# A nanobody against a ChsH2 OB-fold protein

The starting design was a 121-residue nanobody that sat with all three CDRs and part of its framework against a ChsH2 C-terminal OB-fold domain-containing protein from Pseudoteredinibacter.

Target: MVGQSINGHGPWAEYQQRLNAGQFCIQQGGNGDYFFYPRVNVPAQGGTDWQWVEASGRASIYSLSRIPQRPERGGDYYVAIVELAEGPRLMSQLRLNLDAQPQIGDSVLAIIEQKEDADALLVFQHGEVA

Starting nanobody: DVQLQESGGGSVQAGGSLTLSCTASGLISSSNVMGWYRQAPGKERELIATITSSGVAPYKDSVQGRFIITRDNTGDNTKSTVTLQMNRLKPEDTAVYYCNTYNLRGAKETWGQGTRVTVSS

A model of the two together, with the target as the first chain:
Amino acid sequence: MVGQSINGHGPWAEYQQRLNAGQFCIQQGGNGDYFFYPRVNVPAQGGTDWQWVEASGRASIYSLSRIPQRPERGGDYYVAIVELAEGPRLMSQLRLNLDAQPQIGDSVLAIIEQKEDADALLVFQHGEVA
Amino acid sequence: DVQLQESGGGSVQAGGSLTLSCTASGLISSSNVMGWYRQAPGKERELIATITSSGVAPYKDSVQGRFIITRDNTGDNTKSTVTLQMNRLKPEDTAVYYCNTYNLRGAKETWGQGTRVTVSS
Repeated sequence: MVGQSINGHGPWAEYQQRLNAGQFCIQQGGNGDYFFYPRVNVPAQGGTDWQWVEASGRASIYSLSRIPQRPERGGDYYVAIVELAEGPRLMSQLRLNLDAQPQIGDSVLAIIEQKEDADALLVFQHGEVA
Repeated sequence: DVQLQESGGGSVQAGGSLTLSCTASGLISSSNVMGWYRQAPGKERELIATITSSGVAPYKDSVQGRFIITRDNTGDNTKSTVTLQMNRLKPEDTAVYYCNTYNLRGAKETWGQGTRVTVSS
């Protein structure tokens, strides 16, 4: 299997398949509210009245944690909760430019990192890509 | 690579309407997210509207119901146009308006030069 959920039929599998194809999709309920982490039922209200929509990828940092790591393993990195322009919050790694000092409230942009032989990964870029 | 050109700015009385256009040249794909920002004098640039290939993301509250973003994706990578219809304009809408895009696979942002909108009371 080539990094897609080929035999999966749930919303997480559909999310990953779309991500592998270069699309960051979130769910929108019939009431117009957006939600994320992929789910069968609309949060709080229940039911299956929702659709996939492409997210804008624009977000802001809601919370930060710095994770220590030895230099030979890549050095310290940040995990953040980001708040999408659409409203949902999600946890993701940040990608940083050199000497970046991310802060709560900073704008970030979604990036889909493609890898050979693995599912694509959603991360968020802080600062301009060099 | 991609270049953005805004047009349609100008001066208008409060209550009036303007239509801004942003034409993208170069490679624009379904993975490009288009948006409008504005920067009022003395303030930071703010996102006011975005549009993806699936449709419109939420507007900033201050423009909800008054501004309409649309995107014309002609299958030709050289003719993508994003439009911002601005209705019931208020003096606080006075700003330089910028078109912006980035690509989810590369994250490279491209900005237009901006177009000035002045709303007089």

CDR1, CDR2 and the framework gathered around target residues Glu54 to Arg58, while CDR3 reached across to the target's Phe24, Leu109 and Ile112. Numbering is sequential along each chain, not an antibody scheme. All structures and binding changes here were computed, not measured.

## CDR1, CDR3 and the target's Ser56–Arg58 stretch

Round 1 put glycine in place of Ser30 and proline in place of Thr101, which had grazed target Glu54 and Arg58 respectively. The pair greatly weakened predicted binding. No reliable pose emerged, possibly because proline distorted the base of CDR3.

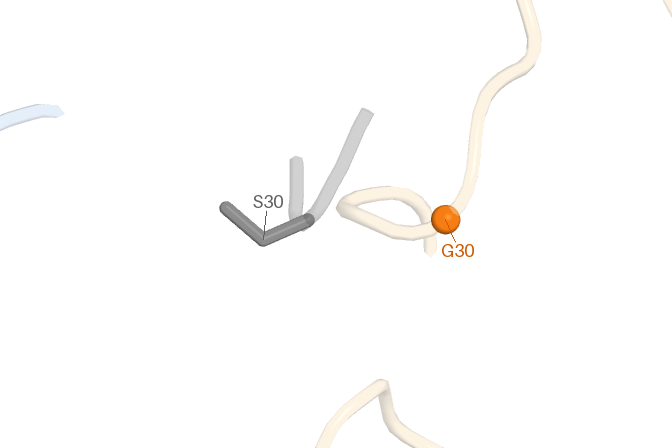
Glycine in place of Ser30, overlaid on the parent's pose, with old side chains gray, new ones orange and target residues blue (none near enough here). Here and below, any dashes link polar atoms that lie close in one sampled model; only those that persist from model to model count as bonds in the text.

Round 2 tried leucine in place of Tyr102, which lay against target Gly57, Arg58 and Leu109 and hydrogen-bonded to the Ser56 and Gly57 backbone. The variant was predicted to perform worse than the parent sequence, meaning the best design so far. It could not be placed confidently; leucine may have missed tyrosine's reach and hydroxyl.

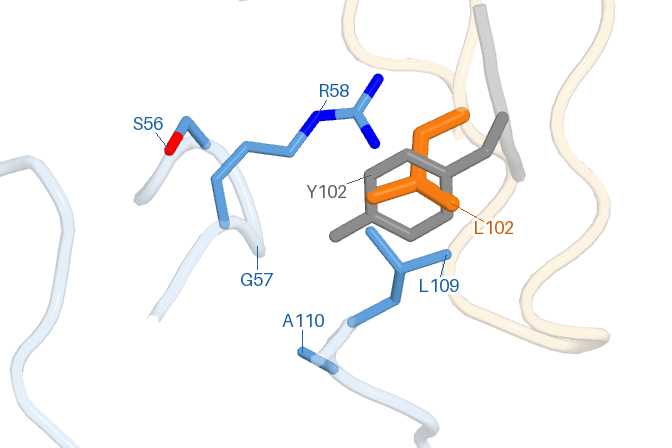
Leucine in place of Tyr102, with target Gly57, Arg58 and Leu109.

Round 3 put lysine in place of both Tyr102 and Ser53, a hydrogen-bond partner of target Glu54. The change was computed to reduce affinity sharply. The pose was uncertain, but added positive charge near target Arg58 was a plausible liability.

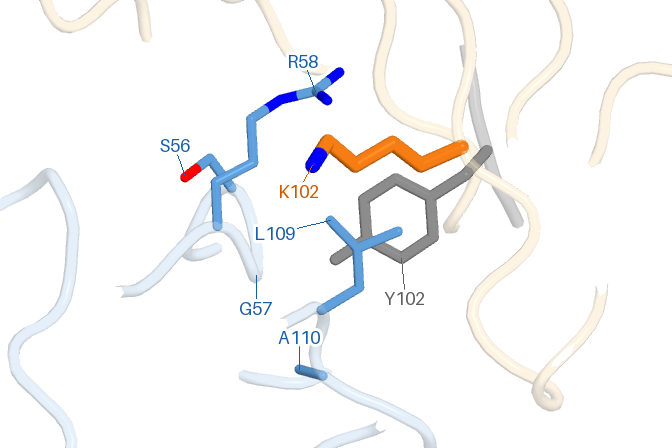
Lysine in place of Tyr102, overlaid on the parent's pose, with target Gly57, Arg58 and Leu109.

Round 4 put lysine in place of Val33 and Arg105. The valine had rested on target Ser56 and bonded to Arg58 through its own backbone; the arginine had bonded to the target's Ala21 backbone. The modelled complex showed severely impaired binding and no dependable pose. Lysine at 33 may have crowded or repelled target Arg58.

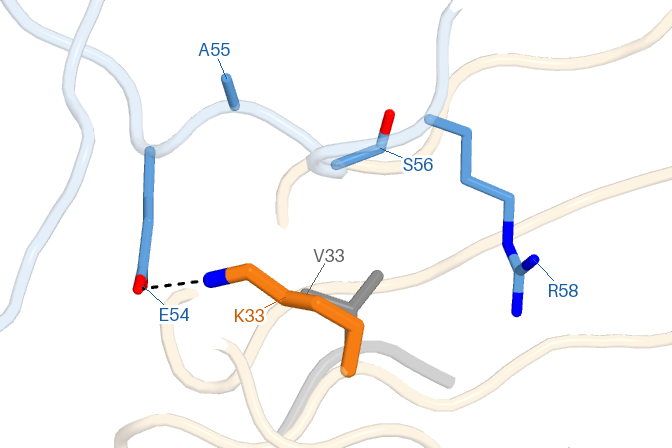
Lysine in place of Val33, with target Ser56 and Arg58.

Round 5 tried alanine in place of Gly35, which only brushed target Arg58. The variant was expected to surpass the parent sequence and was carried forward. Ala35 packed against that arginine, its methyl probably filling a small gap.

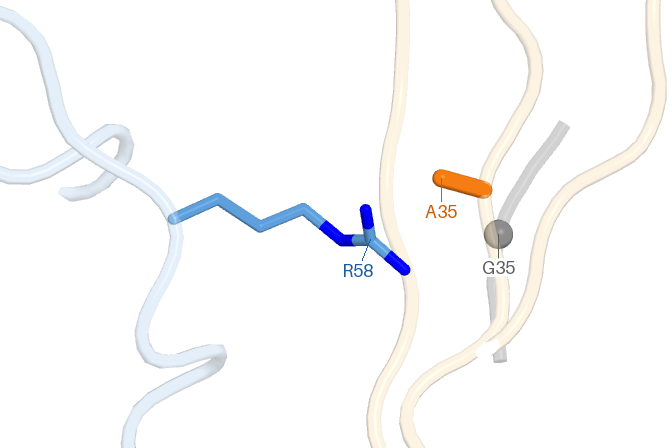
Alanine in place of Gly35, with target Arg58.

Round 6 put serine in place of Val33, still against target Ser56, and glutamine in place of Arg105, now only skimming target Ala21, Gly22 and Ile112. Together they raised predicted affinity, and both were kept. Ser33 added hydrogen bonds to target Arg58 and the Ser56 backbone, while Gln105 bonded to the target's Ala21 backbone and touched Gly22. These gains apparently outweighed losses that included Tyr102's bonds to target Ser56 and Gly57, though neither mutation was tested alone.

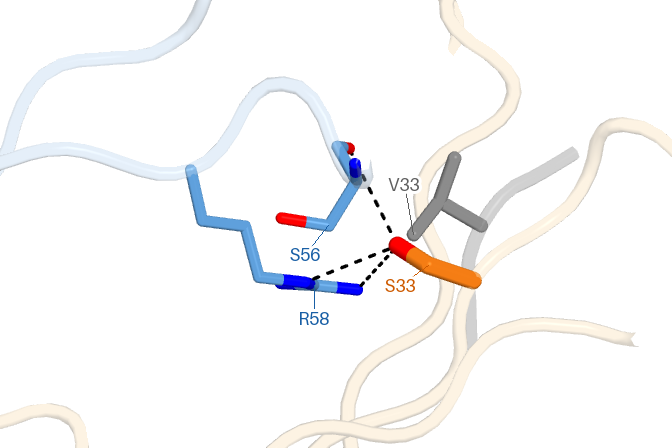
Serine in place of Val33, with target Ser56 and Arg58.

## The flanks and the CDR1 face

Round 7 put alanine in place of Pro58, which touched target Ala85 and Glu86, and methionine in place of Glu109, which touched target Leu109. Predicted binding weakened greatly. With no trustworthy pose, the contacts offered no explanation.

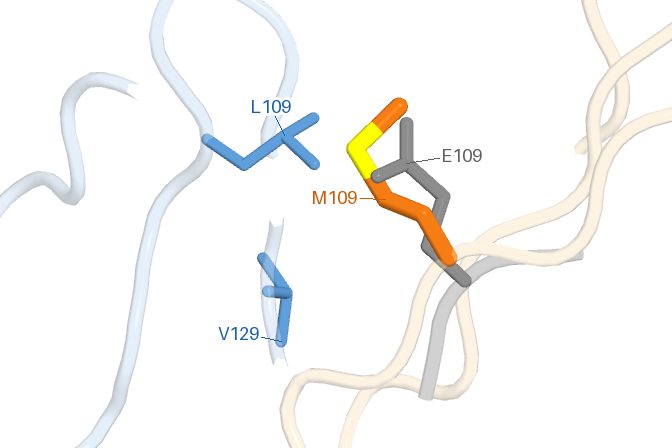
Methionine in place of Glu109, overlaid on the parent's pose, with target Leu109 and Val129.

Round 8 tried histidine in place of Ser33 and tryptophan in place of Ala35, two residues holding target Arg58. The variant performed far worse than the parent sequence in the prediction. It found no convincing pose, probably because the rings needed too much room.

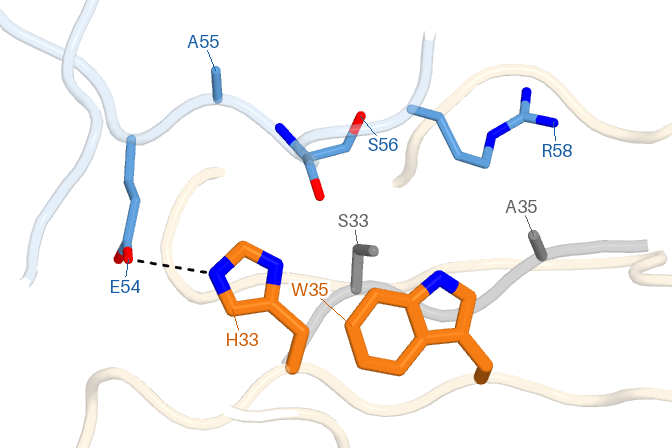
Histidine in place of Ser33 and tryptophan in place of Ala35, with target Ser56 and Arg58.

Round 9 put leucine in place of Ser31, which grazed target Glu54, and methionine in place of Leu104, which sat on target Phe24, Ala110 and Ile112. The change was computed to be roughly affinity-neutral and was not kept. Met104 covered the same hydrophobic patch, suggesting either side chain could serve. Leu31 made no lasting contact, although binder Asn32 gained a bond to target Glu54.

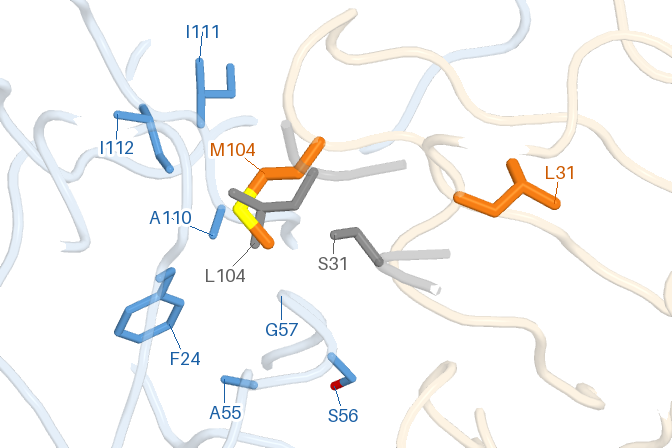
Methionine in place of Leu104 and leucine in place of Ser31, with target Phe24, Ala110 and Ile112.

Round 10 paired glutamine in place of Met34, which scarcely reached target Arg58, with tryptophan in place of Ala35, which leaned on it. The modelled complex showed badly impaired binding and no settled pose. Both Trp35 variants had now fared poorly, suggesting limited space, although each carried a second mutation.

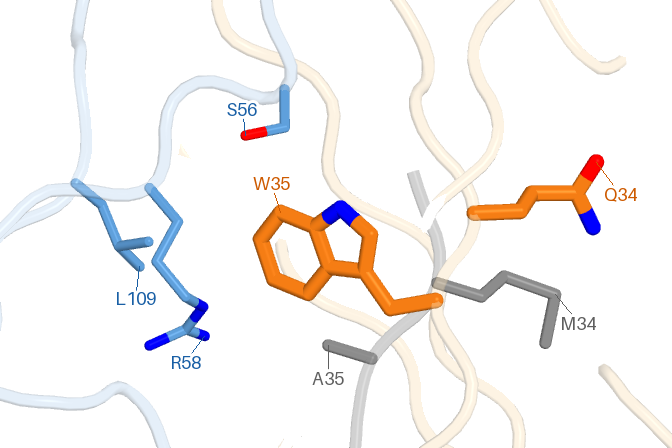
Tryptophan in place of Ala35 and glutamine in place of Met34, with target Ser56, Arg58 and Leu109.

## CDR3 and the target's Leu109–Ile112 strand

Round 11 put isoleucine in place of Val56, which touched target Tyr34, and phenylalanine in place of Tyr102, which now lay on target Leu109 and bonded to the Ala110 backbone. The variant was expected to fall short of the parent sequence. Ile56 made a backbone bond to target Tyr34. Phe102 packed against target Gly57, Arg58 and Leu109 but made no hydrogen bond, so the missing hydroxyl may have mattered.

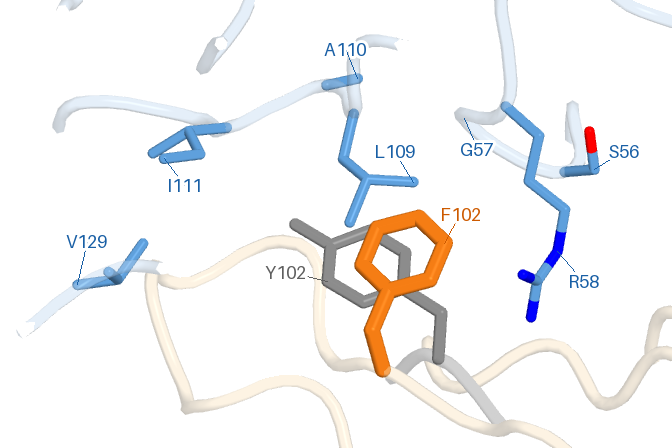
Phenylalanine in place of Tyr102, with target Gly57, Arg58, Leu109 and Ala110.

Round 12 combined leucine in place of Ser31 with arginine in place of Ala107; the old residues had just brushed target Glu54 and Val129 respectively. Predicted affinity rose, and both mutations joined the parent sequence. Arg107 lay along target Ile111 and bonded to the Ile112 backbone, while binder Asn32 and Ser54 gained bonds to the target's Ala55 backbone and Tyr34. Leu31 again had no steady contact, making arginine the likelier contributor, though an indirect effect on CDR1 remained possible.

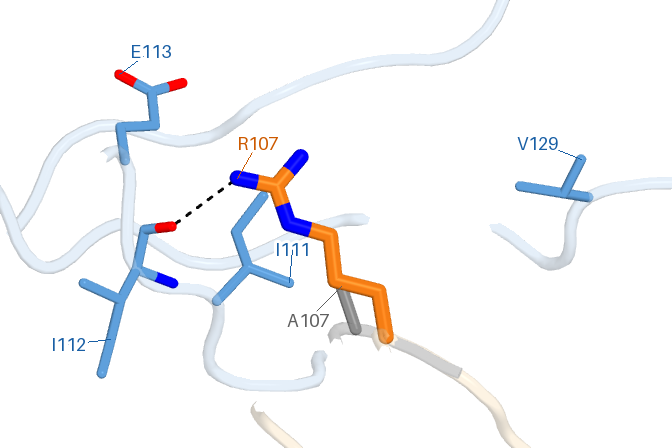
Arginine in place of Ala107, with target Ile111, Ile112 and Glu113.

Round 13 put threonine in place of Ser33, bonded to target Ser56 and Arg58, and arginine in place of Gln105, bonded to target Ala21. Predicted binding weakened sharply. Thr33 kept serine's contacts, but Arg105 moved to target Gln114, the pose shifted, and the recent Asn32 and Ser54 bonds disappeared. Either mutation could have driven that rearrangement.

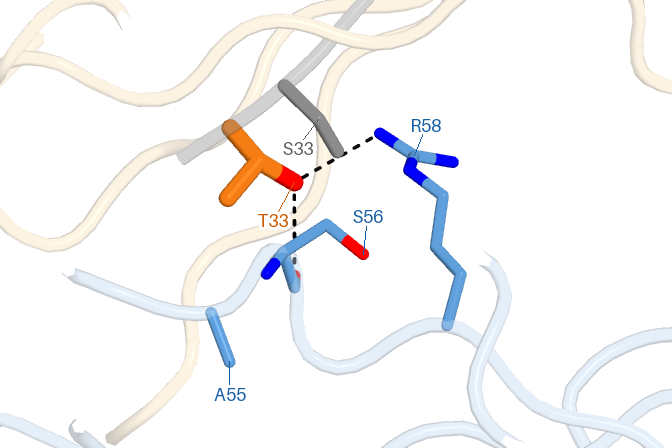
Threonine in place of Ser33, with target Ala55, Ser56 and Arg58.

Round 14 tried isoleucine in place of Tyr102 and tyrosine in place of Gln105, which had bonded to the target backbone at Ala110 and Ala21 respectively. The variant was predicted to perform far worse than the parent sequence. Ile102 still packed, but Tyr105 found no stable partner and binder Leu104 left target Phe24. Losing both hydrogen bonds probably contributed.

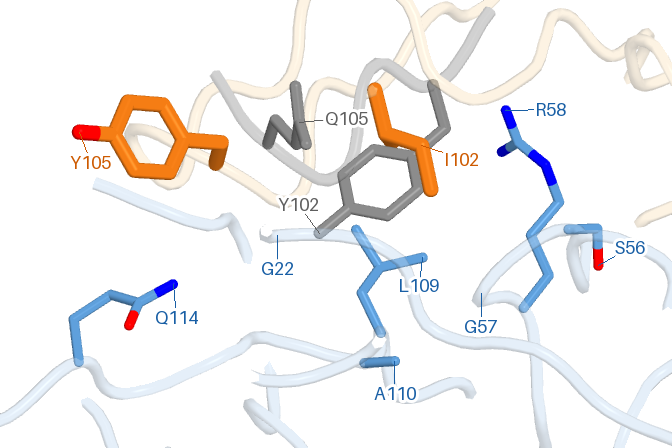
Isoleucine in place of Tyr102 and tyrosine in place of Gln105, with target Gly22, Arg58, Leu109 and Ala110.

Round 15 put isoleucine in place of the binder's Glu109, which rested on the target's Leu109. This single mutation was computed to reduce affinity greatly. No reliable pose remained to show why, but a hydrophobic neighbour evidently did not guarantee that a hydrophobic replacement would suit.

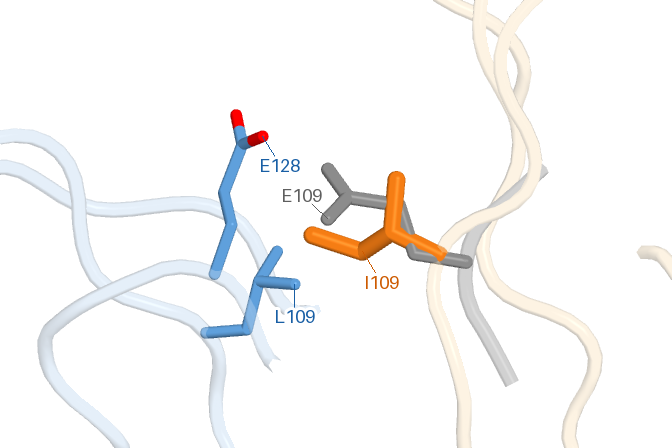
Isoleucine in place of Glu109, overlaid on the parent's pose, with target Leu109 and Glu128.

## The whole interface

The best design came from round 12 and was predicted to bind far better than the start. It carried Leu31, Ser33, Ala35, Gln105 and Arg107.

Final nanobody: DVQLQESGGGSVQAGGSLTLSCTASGLISSLNSMAWYRQAPGKERELIATITSSGVAPYKDSVQGRFIITRDNTGDNTKSTVTLQMNRLKPEDTAVYYCNTYNLQGRKETWGQGTRVTVSS

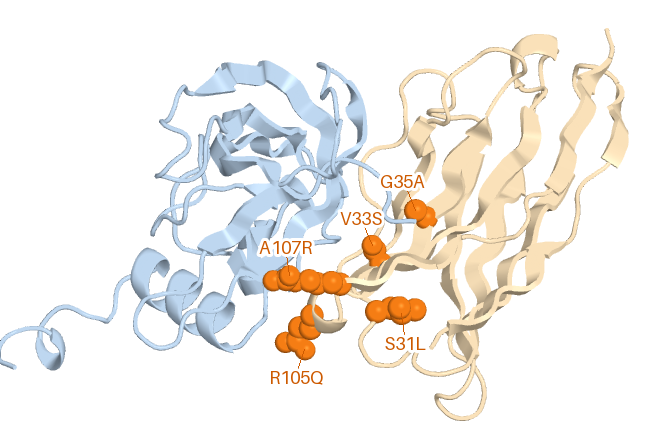
The final complex, with the target pale blue, the binder pale orange and side chains that differ from the start as orange spheres.

The predictions favored small binder residues around target Arg58: a hydrogen-bonding serine at 33 and alanine at 35, alongside the unchanged Tyr37 and Asn100. In CDR3 they favored leucine or methionine at 104 on the hydrophobic patch, plus side chains that both pack and hydrogen-bond to the target's backbone: Tyr102, Gln105 and Arg107.

They argued against replacing Tyr102 or putting isoleucine at binder position 109. On the weaker evidence of paired mutations, they also disfavored methionine at 109, bulk at 33 or 35, proline at 101 and lysine near target Arg58.